# Fitting a Nanobody to a Helix and Its Tail

A binding site that is partly greasy, partly charged and partly bare backbone poses a mixed problem. Oily side chains need oily partners, charges need opposite charges, and exposed backbone needs something to hydrogen-bond with it. The target here, a transcriptional regulator from Pseudomonadota, offers all three. The binder is a nanobody, a single antibody domain that reaches its target mainly through three loops, CDR1, CDR2 and CDR3.

In these notes, structures and binding effects alike are computed, not measured.

Target sequence: MKIAELEKSAEEAASLLTAMANIKRLMILCNLLEQDLTVGVLAERVQLAQSPLSQHLSKLRALGLVKARRDGQLVHYSLASDAVRQVIATLYGIYCEPQD

Starting nanobody: EVQLAESGGGLVEPGGSLRLSCAASGRVFTIIRMGWGRQAPGKQRELVATIGLNGRTNYVDSVKGRFTISRDNAKNTVYLQMNSLKPEDTAVYYCNAKSVGSGPGFTDSWGQGTQVTVSS

Predicted complex (target, then binder):
Amino acid sequence: MKIAELEKSAEEAASLLTAMANIKRLMILCNLLEQDLTVGVLAERVQLAQSPLSQHLSKLRALGLVKARRDGQLVHYSLASDAVRQVIATLYGIYCEPQD
Amino acid sequence: EVQLAESGGGLVEPGGSLRLSCAASGRVFTIIRMGWGRQAPGKQRELVATIGLNGRTNYVDSVKGRFTISRDNAKNTVYLQMNSLKPEDTAVYYCNAKSVGSGPGFTDSWGQGTQVTVSS
């Protein structure tokens, strides 16, 4: 692999990790690992008011970590990519499994 | 979906040893936990040993000190070393994997099982 190609890949990985480096955003991503969720359910699960939650979701969406899908009047969020899903699943497996 | 292939079962005398192997394959993103369950005749299946991505293990009390689970992450393979076997260990042993795929949720997958018989 050429040095320029490695640097570009590292920049992309660093961007993804920077977006994840927040406790509430990690909690959002872990909940979406288990189930696609509406904003209302996410707000309850991560203990945020909907406005701060929407700010986190906007950041995650802008960086390509989550996606939104309209279903009538409700908006459902899901993990946007296989890369995000793999990273979050790995963190979950390290810190949450097996339970002591 | 994870596909699990067990091997290593057989007939052994009390006090003997067996080593079970399980190879995982199929389209998965992440296997976050592997383990072994067993089902004796007339009983419910019980998970007896598990190993996570960080190498932490858990065992049911009846096998602690006698059974050791280990994992070769490069081969997606888990092993169960069973020492000091007793007749009450007689069961079908099933490989287990907890995984995350392309959709939301966790999948618990089980193999077809391998018979372990400890005759007295």

Residues are numbered sequentially along each chain, not by an antibody scheme. Each trial altered the running best, the most favorably predicted design up to that point.

On the target, the site combined helical residues, among them Leu33, Asp82, Arg85, Gln86, Ala89, Tyr92 and Gly93, with a tail running through Glu97, Pro98, Gln99 and Asp100. In the starting model, the binder's CDR1 lay along the helical surface, CDR2 covered Gly93, Ile94 and the tail, and CDR3 reached Leu33, Glu34, Arg85 and Glu97.

## Trial 1: p.Phe29Leu

Phe29, in CDR1, packed against the target's Asp82 and Gln86. The replacement kept an oily side chain but gave up the aromatic ring.

p.Phe29Leu was worth a look, because it was predicted to impair binding to the target. The starting design remained the running best. The variant's modelled placement was unreliable, so its new contacts could not be read. Losing the broad, flat ring may have cost some packing.

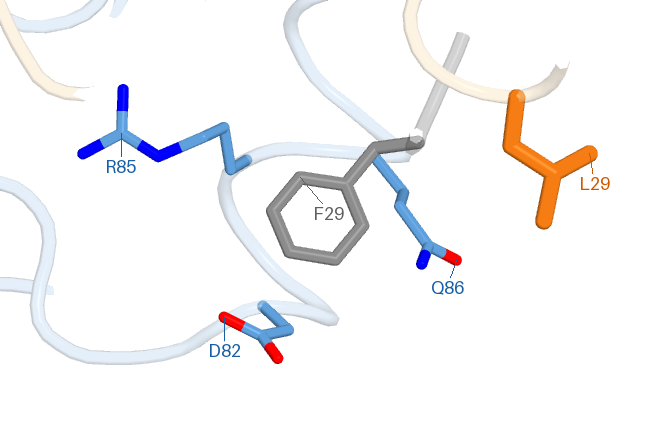
Close-up of p.Phe29Leu, with the variant laid onto the earlier design's pose: the old side chain is gray, the new one orange, and the target's Asp82, Arg85 and Gln86 blue. Here and below, any dashes link polar atoms that lie close in one sampled model; the text goes by what most predictions agree on, which may be fewer bonds.

## Trial 2: p.Arg56Leu and p.Gly101Leu

Arg56, in CDR2, packed against the target's Pro98. Gly101, in CDR3, made only slight contact with Arg85. Both became leucine, which removed a positive charge at one position and added bulk at the other.

Together, the replacements appeared detrimental to predicted binding, and neither was kept. With no dependable model of the variant, the contacts could not show which change mattered more. One possible reason is that a bulky side chain at 101 crowded a place where glycine had fitted.

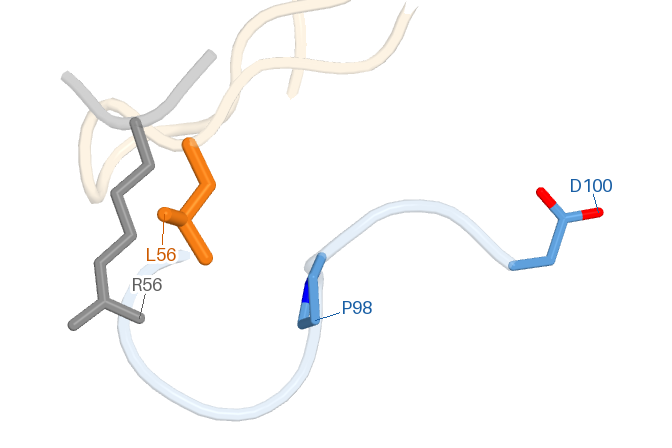
Close-up of p.Arg56Leu, with the target's Pro98 and Asp100 drawn.

## Trial 3: p.Thr57Tyr

Thr57, in CDR2, only brushed the target's Pro98. Tyrosine offered a much larger, aromatic side chain.

The p.Thr57Tyr change seemed to do nothing for predicted binding, and the running best was left as it was. Tyr57 found no lasting contact with the target. The likely lesson is simple: a large ring adds little when it does not meet the other surface.

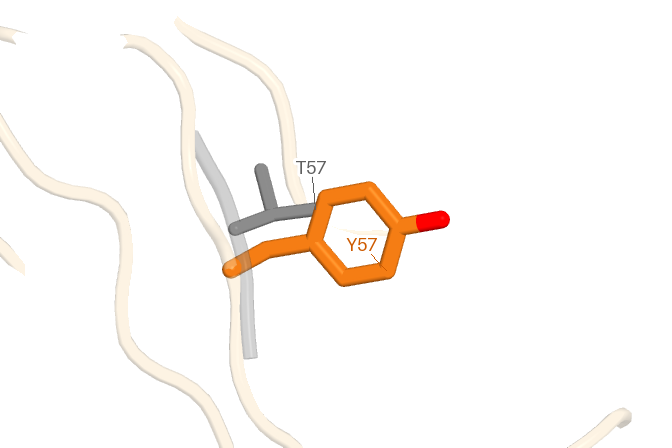
Close-up of p.Thr57Tyr, with no target residue near enough to be drawn.

## Trial 4: p.Ile32Thr and p.Ser102Gln

Ile32, in CDR1, packed against the target's Ala89, Tyr92 and Gly93. Ser102, in CDR3, made a hydrogen bond to Arg85 through its backbone. The replacements made position 32 smaller and more polar, and position 102 longer.

It was through this pair that the binder was modified, and its predicted affinity for the target rose. Both replacements were carried forward.

Thr32 kept only Ala89, while Gln102 packed against Asp82. Elsewhere, the binder's Phe29 gained a backbone hydrogen bond to Gln86, and Leu53 formed a backbone-to-backbone bond with Gly93. These gains may have offset the lost packing, but the pair was tested together, so neither replacement can claim the credit.

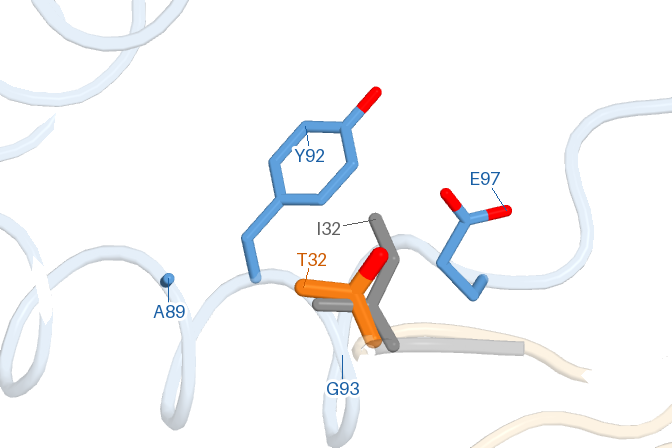
Close-up of p.Ile32Thr, with the target's Ala89, Tyr92, Gly93 and Glu97 drawn.

## Trial 5: p.Thr32Ile

This trial put isoleucine back at position 32 while leaving Gln102 in place. Thr32 had been packing against the target's Ala89.

p.Thr32Ile was worth a look, because it was predicted to impair binding, so threonine stayed. Ile32 regained Tyr92 and Gly93, and the binder's Arg33 gained a salt bridge with Glu97. However, the backbone bonds from Phe29 to Gln86 and from Leu53 to Gly93 disappeared. Their loss may have outweighed the extra packing. More contact at one residue did not mean a better prediction overall.

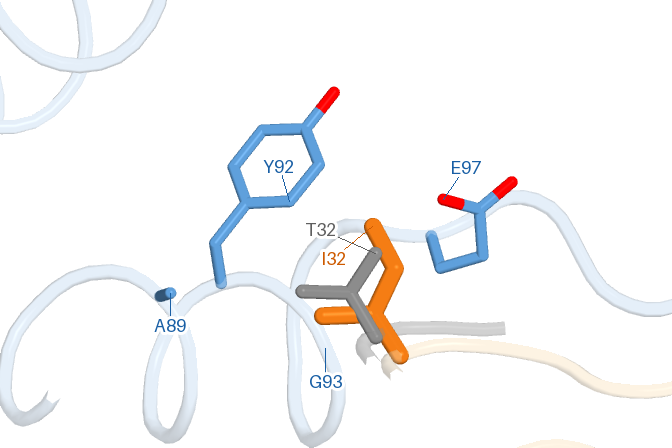
Close-up of p.Thr32Ile, with the target's Ala89, Tyr92, Gly93 and Glu97 drawn.

## Trial 6: p.Phe29Leu, p.Thr30Val, p.Asn58Lys and p.Gln102Ser

In CDR1, Phe29 packed against the target's Gln86 and bonded to it through its backbone, while Thr30 made slight contact with the same residue. In CDR2, Asn58 packed against Pro98 and Asp100, and its side chain bonded to the backbone of Asp100. In CDR3, Gln102 packed against Asp82.

The four replacements together appeared beneficial to predicted binding, and all were carried forward.

Leu29 now packed against Asp82, Arg85 and Gln86, and Val30 against Gln86 and Ala89. The side chain of Lys58 bonded to the backbone of Gln99, and that of Ser102 to Asp82. Lysine's positive charge probably suited the ground near Asp100. Still, the trial did not separate the four, and p.Phe29Leu had fared worse alone in the starting design.

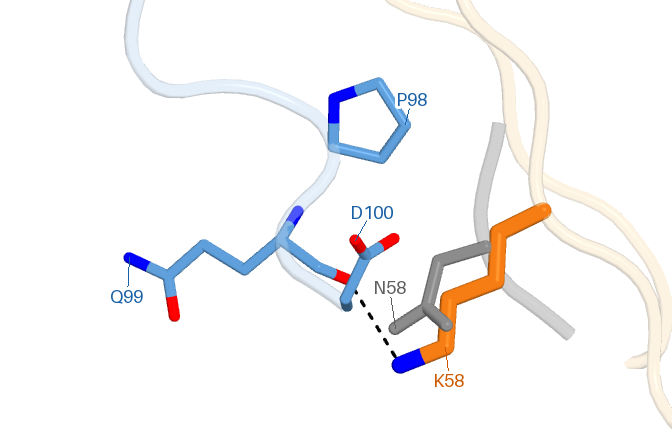
Close-up of p.Asn58Lys, with the target's Pro98, Gln99 and Asp100 drawn.

## Trial 7: p.Thr32Asn and p.Leu53His

Thr32, in CDR1, was packing against the target's Gly93. Leu53, in CDR2, packed against Thr90, Gly93 and Ile94. Both new side chains were more polar than those they replaced.

The paired change seemed to hurt predicted binding badly, and it was dropped. The side chain of Asn32 bonded to the backbone of Ala89, but His53 kept only a slight contact with Thr90. A polar ring was probably a poor substitute for leucine beside Ile94, though the trial did not isolate it.

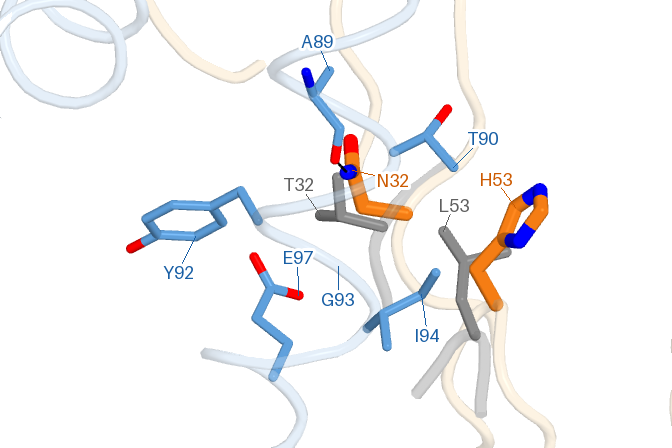
Close-up of p.Thr32Asn and p.Leu53His, with the target's Ala89, Thr90, Tyr92, Gly93, Ile94 and Glu97 drawn.

## Trial 8: p.Leu29Phe, p.Val30Phe, p.Thr32Pro and p.Asn54Thr

Three replacements fell in CDR1. Leu29 packed against the target's Asp82, Arg85 and Gln86, Val30 against Gln86 and Ala89, and Thr32 against Gly93. The fourth was in CDR2, where Asn54 packed against Ile94 and its side chain bonded to that residue's backbone.

It was through these four replacements that the binder was modified, and its predicted affinity for the target fell steeply. None was kept. The variant could not be placed with confidence, so its contacts offer no explanation. Two large rings side by side may have been too bulky for this stretch.

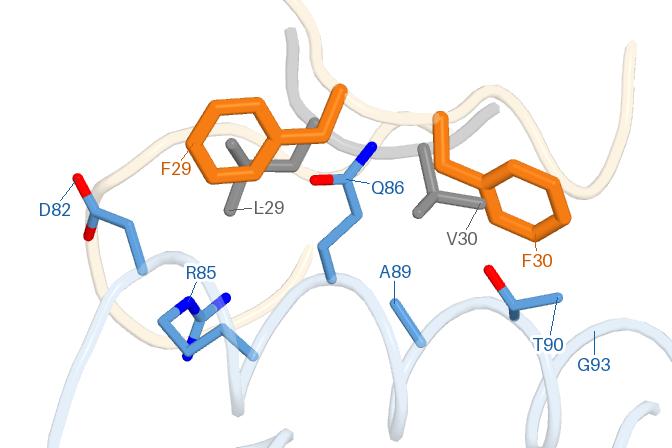
Close-up of p.Leu29Phe and p.Val30Phe, with the target's Asp82, Arg85, Gln86, Ala89, Thr90 and Gly93 drawn.

## Trial 9: p.Leu53Thr and p.Arg56Val

Both positions lie in CDR2. Leu53 packed against the target's Thr90, Gly93 and Ile94, and Arg56 against Pro98.

The pair was worth a look, because it was predicted to impair binding to the target. The running best kept Leu53 and Arg56. The side chain of Thr53 bonded to the backbone of Gly93 and Ile94, and Val56 still packed against Pro98. The new hydrogen bonds probably did not repay the oily packing lost with leucine, although the change at 56 may also have contributed.

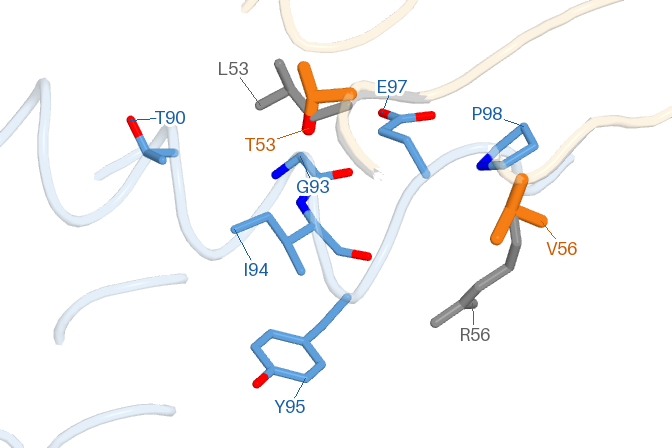
Close-up of p.Leu53Thr and p.Arg56Val, with the target's Thr90, Gly93, Ile94, Tyr95, Glu97 and Pro98 drawn.

## Trial 10: p.Val30Arg, p.Asn54Trp, p.Ser102Tyr and p.Pro104Trp

Val30, in CDR1, packed against the target's Gln86 and Ala89. Asn54, in CDR2, packed against Ile94 and bonded to its backbone. In CDR3, Ser102 bonded to Asp82 through its side chain, and Pro104 packed against Gln35. All four gave way to much larger residues.

The set appeared strongly detrimental to predicted binding, and it was discarded. The model gave no trustworthy placement. So much added bulk may simply not have fitted, but the trial cannot say which residue was most at fault.

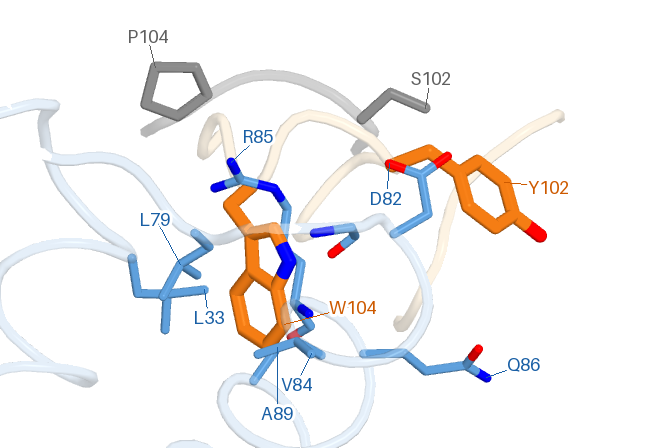
Close-up of p.Pro104Trp and p.Ser102Tyr, with the variant laid onto the earlier design's pose and the target's Leu33, Leu79, Ser81, Asp82, Val84, Arg85, Gln86 and Ala89 drawn.

## Trial 11: p.Leu29Thr and p.Arg33Gly

Both positions are in CDR1. Leu29 packed against the target's Asp82, Arg85 and Gln86. Arg33 packed against Glu97 and formed a salt bridge with it.

The two replacements seemed to hurt predicted binding greatly, and the running best did not change. Neither Thr29 nor Gly33 held a steady contact with the target, and Ser102 lost its bond to Asp82. Glycine has no charge to offer Glu97, which probably explains part of the fall.

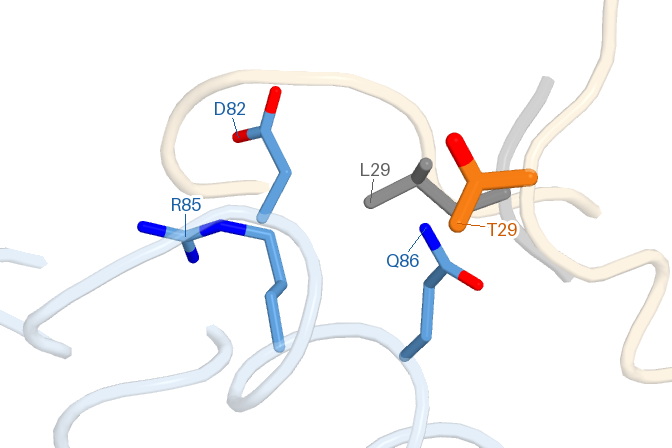
Close-up of p.Leu29Thr, with the target's Asp82, Arg85 and Gln86 drawn.

## Trial 12: p.Leu29Met, p.Thr32Gly, p.Gly52Ala and p.Leu53His

In CDR1, Leu29 packed against the target's Asp82, Arg85 and Gln86, and Thr32 against Gly93. In CDR2, Gly52 lightly touched Gly93, Glu97 and Pro98, while Leu53 packed against Thr90, Gly93 and Ile94.

It was through this set that the binder was modified, and its predicted affinity fell far. All four replacements were rejected. No reliable contacts were available to explain the result. Histidine at 53 had also been part of the unsuccessful pair in trial 7, but here again it was not tested alone.

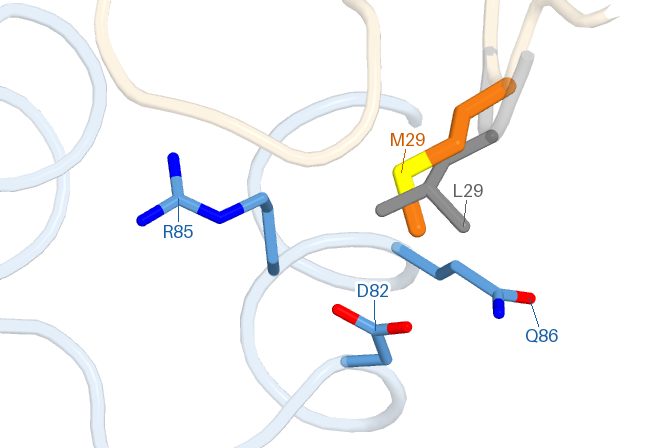
Close-up of p.Leu29Met, with the target's Asp82, Arg85 and Gln86 drawn.

## Trial 13: p.Asp108Glu

Asp108, near the end of CDR3, held no steady contact with the target. Glutamate kept the negative charge and lengthened the side chain slightly.

p.Asp108Glu was worth a look, because it was predicted to improve binding to the target. It was carried forward. Glu108 did not touch the target either. Elsewhere, Thr32 gained packing against Ala89 and Tyr92, and Leu53 regained its backbone bond with Gly93, while Asn54 lost its bond to the backbone of Ile94. The contacts do not show how position 108 would cause these shifts.

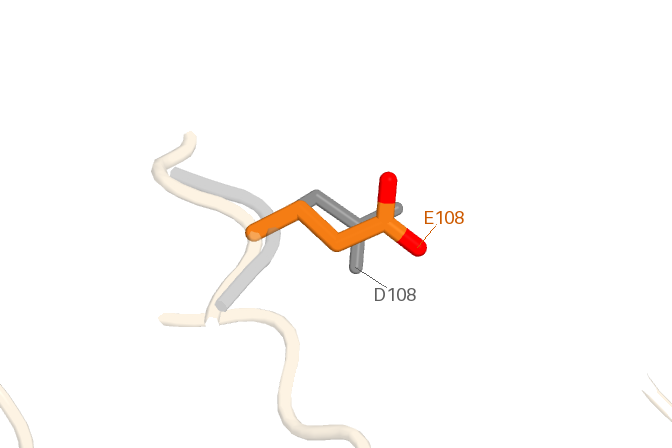
Close-up of p.Asp108Glu, with no target residue near enough to be drawn.

## Trial 14: p.Thr32Met, p.Leu53Thr, p.Gly101Trp and p.Pro104Lys

Thr32, in CDR1, now packed against the target's Ala89, Tyr92 and Gly93. Leu53, in CDR2, packed against Thr90, Gly93 and Ile94. In CDR3, Gly101 lightly touched Arg85, and Pro104 packed against Gln35 and Asp36.

Together, the replacements appeared severely detrimental to predicted binding, and none survived. The variant's placement was too uncertain to interpret. Tryptophan is far larger than glycine, so crowding at 101 is one plausible cause among several.

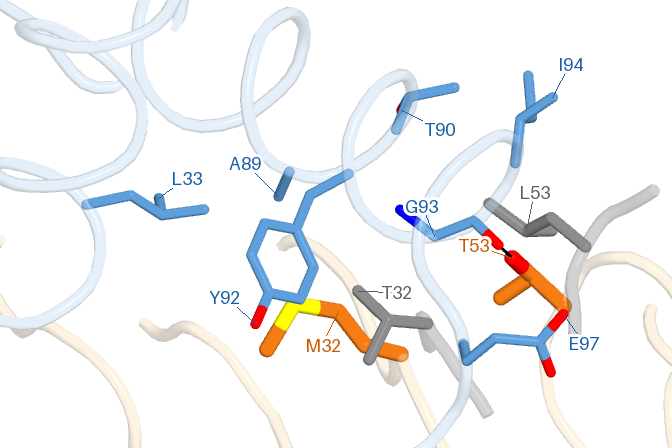
Close-up of p.Thr32Met and p.Leu53Thr, with the target's Leu33, Ala89, Thr90, Tyr92, Gly93, Ile94 and Glu97 drawn.

## Trial 15: p.Leu29Asn

Leu29, in CDR1, packed against the target's Asp82 and Arg85. Asparagine is similar in size but much more polar.

The p.Leu29Asn change seemed to hurt predicted binding greatly, and leucine was retained. Asn29 made only glancing contact with Gln86 and Thr90. Ser102 exchanged its side-chain bond to Asp82 for a backbone bond to Arg85. As this was a single replacement, the loss can be assigned to it, probably because asparagine could not replace leucine's oily packing.

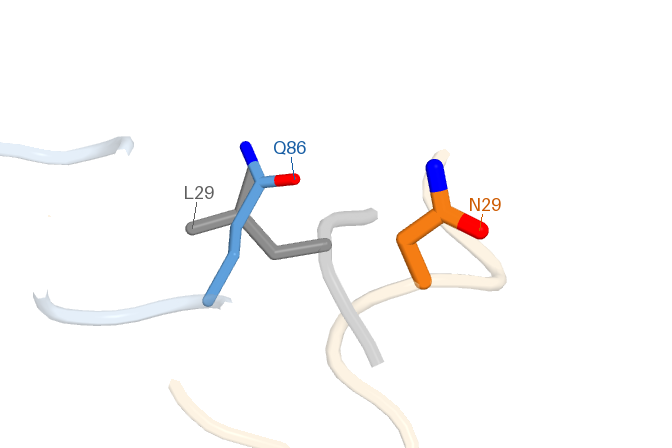
Close-up of p.Leu29Asn, with the old binder laid onto the new pose and the target's Gln86 drawn.

## Trial 16: p.Thr32Ile and p.Asn54Gly

Thr32, in CDR1, packed against the target's Ala89, Tyr92 and Gly93. Asn54, in CDR2, packed against Ile94. One replacement restored a larger oily side chain, and the other removed a side chain.

It was through this pair that the binder was modified, and its predicted affinity for the target rose. Both replacements were carried forward.

Ile32 kept its earlier partners and added Glu97, while Gly54 only grazed Gly93 and Ile94. The oilier side chain may have suited Ala89 and Tyr92. Yet the same change at 32 had looked harmful alone in trial 5, so its value seems to depend on the surrounding residues, and Gly54 may have contributed.

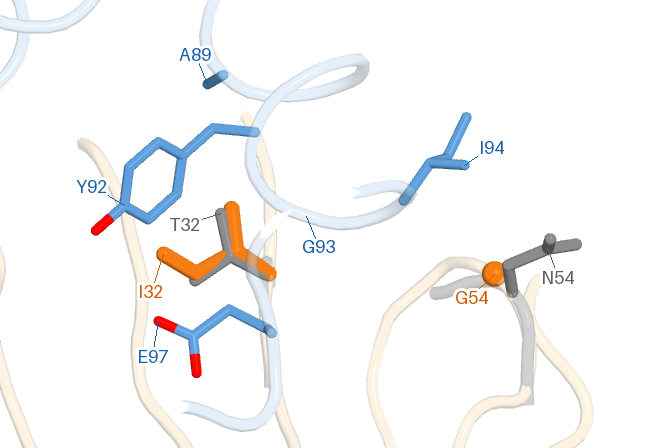
Close-up of p.Thr32Ile and p.Asn54Gly, with the target's Ala89, Tyr92, Gly93, Ile94 and Glu97 drawn.

## Trial 17: p.Gly105Arg

Gly105, in CDR3, formed backbone-to-backbone hydrogen bonds with the target's Leu33 and Glu34. Arginine brought length and a positive charge.

p.Gly105Arg was worth a look, because it was predicted to impair binding, so glycine stayed. Arg105 made only faint contact with Leu33 and Glu34, and the backbone bonds were gone. The large side chain probably prevented the close approach that glycine had allowed, despite the opposite charge on Glu34.

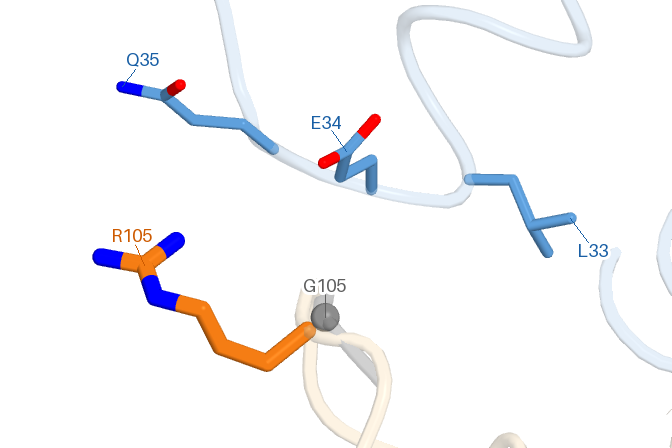
Close-up of p.Gly105Arg, with the target's Leu33, Glu34 and Gln35 drawn.

## Trial 18: p.Gly54Arg and p.Lys58Arg

Both positions are in CDR2. Gly54 lightly touched the target's Gly93 and Ile94. Lys58 packed against Pro98, bonded to the backbone of Gln99 and formed a salt bridge with Asp100.

The pair appeared detrimental to predicted binding, and neither replacement was kept. Arg54 packed against Ile94, and Arg58 preserved the bond and salt bridge while adding packing against Asp100. The contacts therefore do not explain the decline.

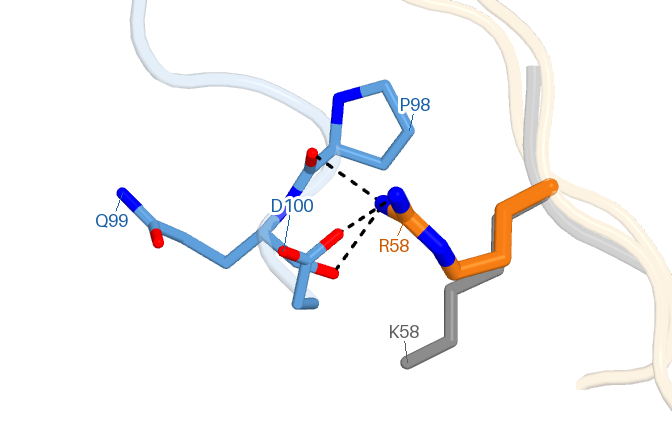
Close-up of p.Lys58Arg, with the target's Pro98, Gln99 and Asp100 drawn.

## The overall best

The overall best was the design from trial 16, predicted to bind far better than the start. It differed from the start by p.Phe29Leu, p.Thr30Val, p.Asn54Gly, p.Asn58Lys and p.Asp108Glu. Positions 32 and 102 had returned to their original isoleucine and serine.

Final nanobody: EVQLAESGGGLVEPGGSLRLSCAASGRVLVIIRMGWGRQAPGKQRELVATIGLGGRTKYVDSVKGRFTISRDNAKNTVYLQMNSLKPEDTAVYYCNAKSVGSGPGFTESWGQGTQVTVSS

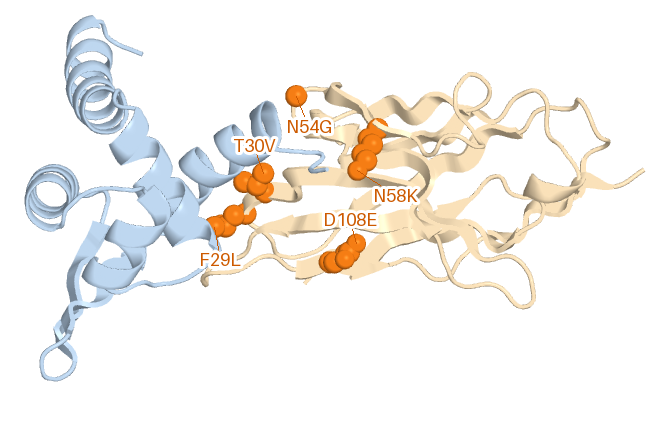
The whole final complex, with the target pale blue, the binder pale orange, and the side chains that differ from the start shown as orange spheres.

## What this target wants from a binder

The predictions favored an oily CDR1 against the helical surface. Leucine at 29 served the later designs, where asparagine alone was strongly disfavored, yet leucine had looked worse than phenylalanine in the starting design. Valine at 30 belonged to a favorable set but was never isolated. Isoleucine at 32 met Ala89 and Tyr92 in the final model, though its value changed with its surroundings.

In CDR2, leucine at 53 suited Thr90, Gly93 and Ile94, and every set that replaced it with histidine or threonine fared worse. Near the acidic tail, positive charge looked useful: Arg33 and Lys98 faced Glu97, and Lys58 faced Asp100. Only Lys58 arrived by replacement, and only in company. Arginine at 58 kept the charge but came with a change at 54, so that trial does not settle which of the two is better.

In CDR3, the predictions favored glycine at 105, where the backbone itself did the bonding, and small serine at 102 in the final setting. Large residues at 101 appeared only in failed sets, which advises caution, not a rule. Finally, Glu108 helped in prediction without touching the target, a reminder that a contact map does not explain everything.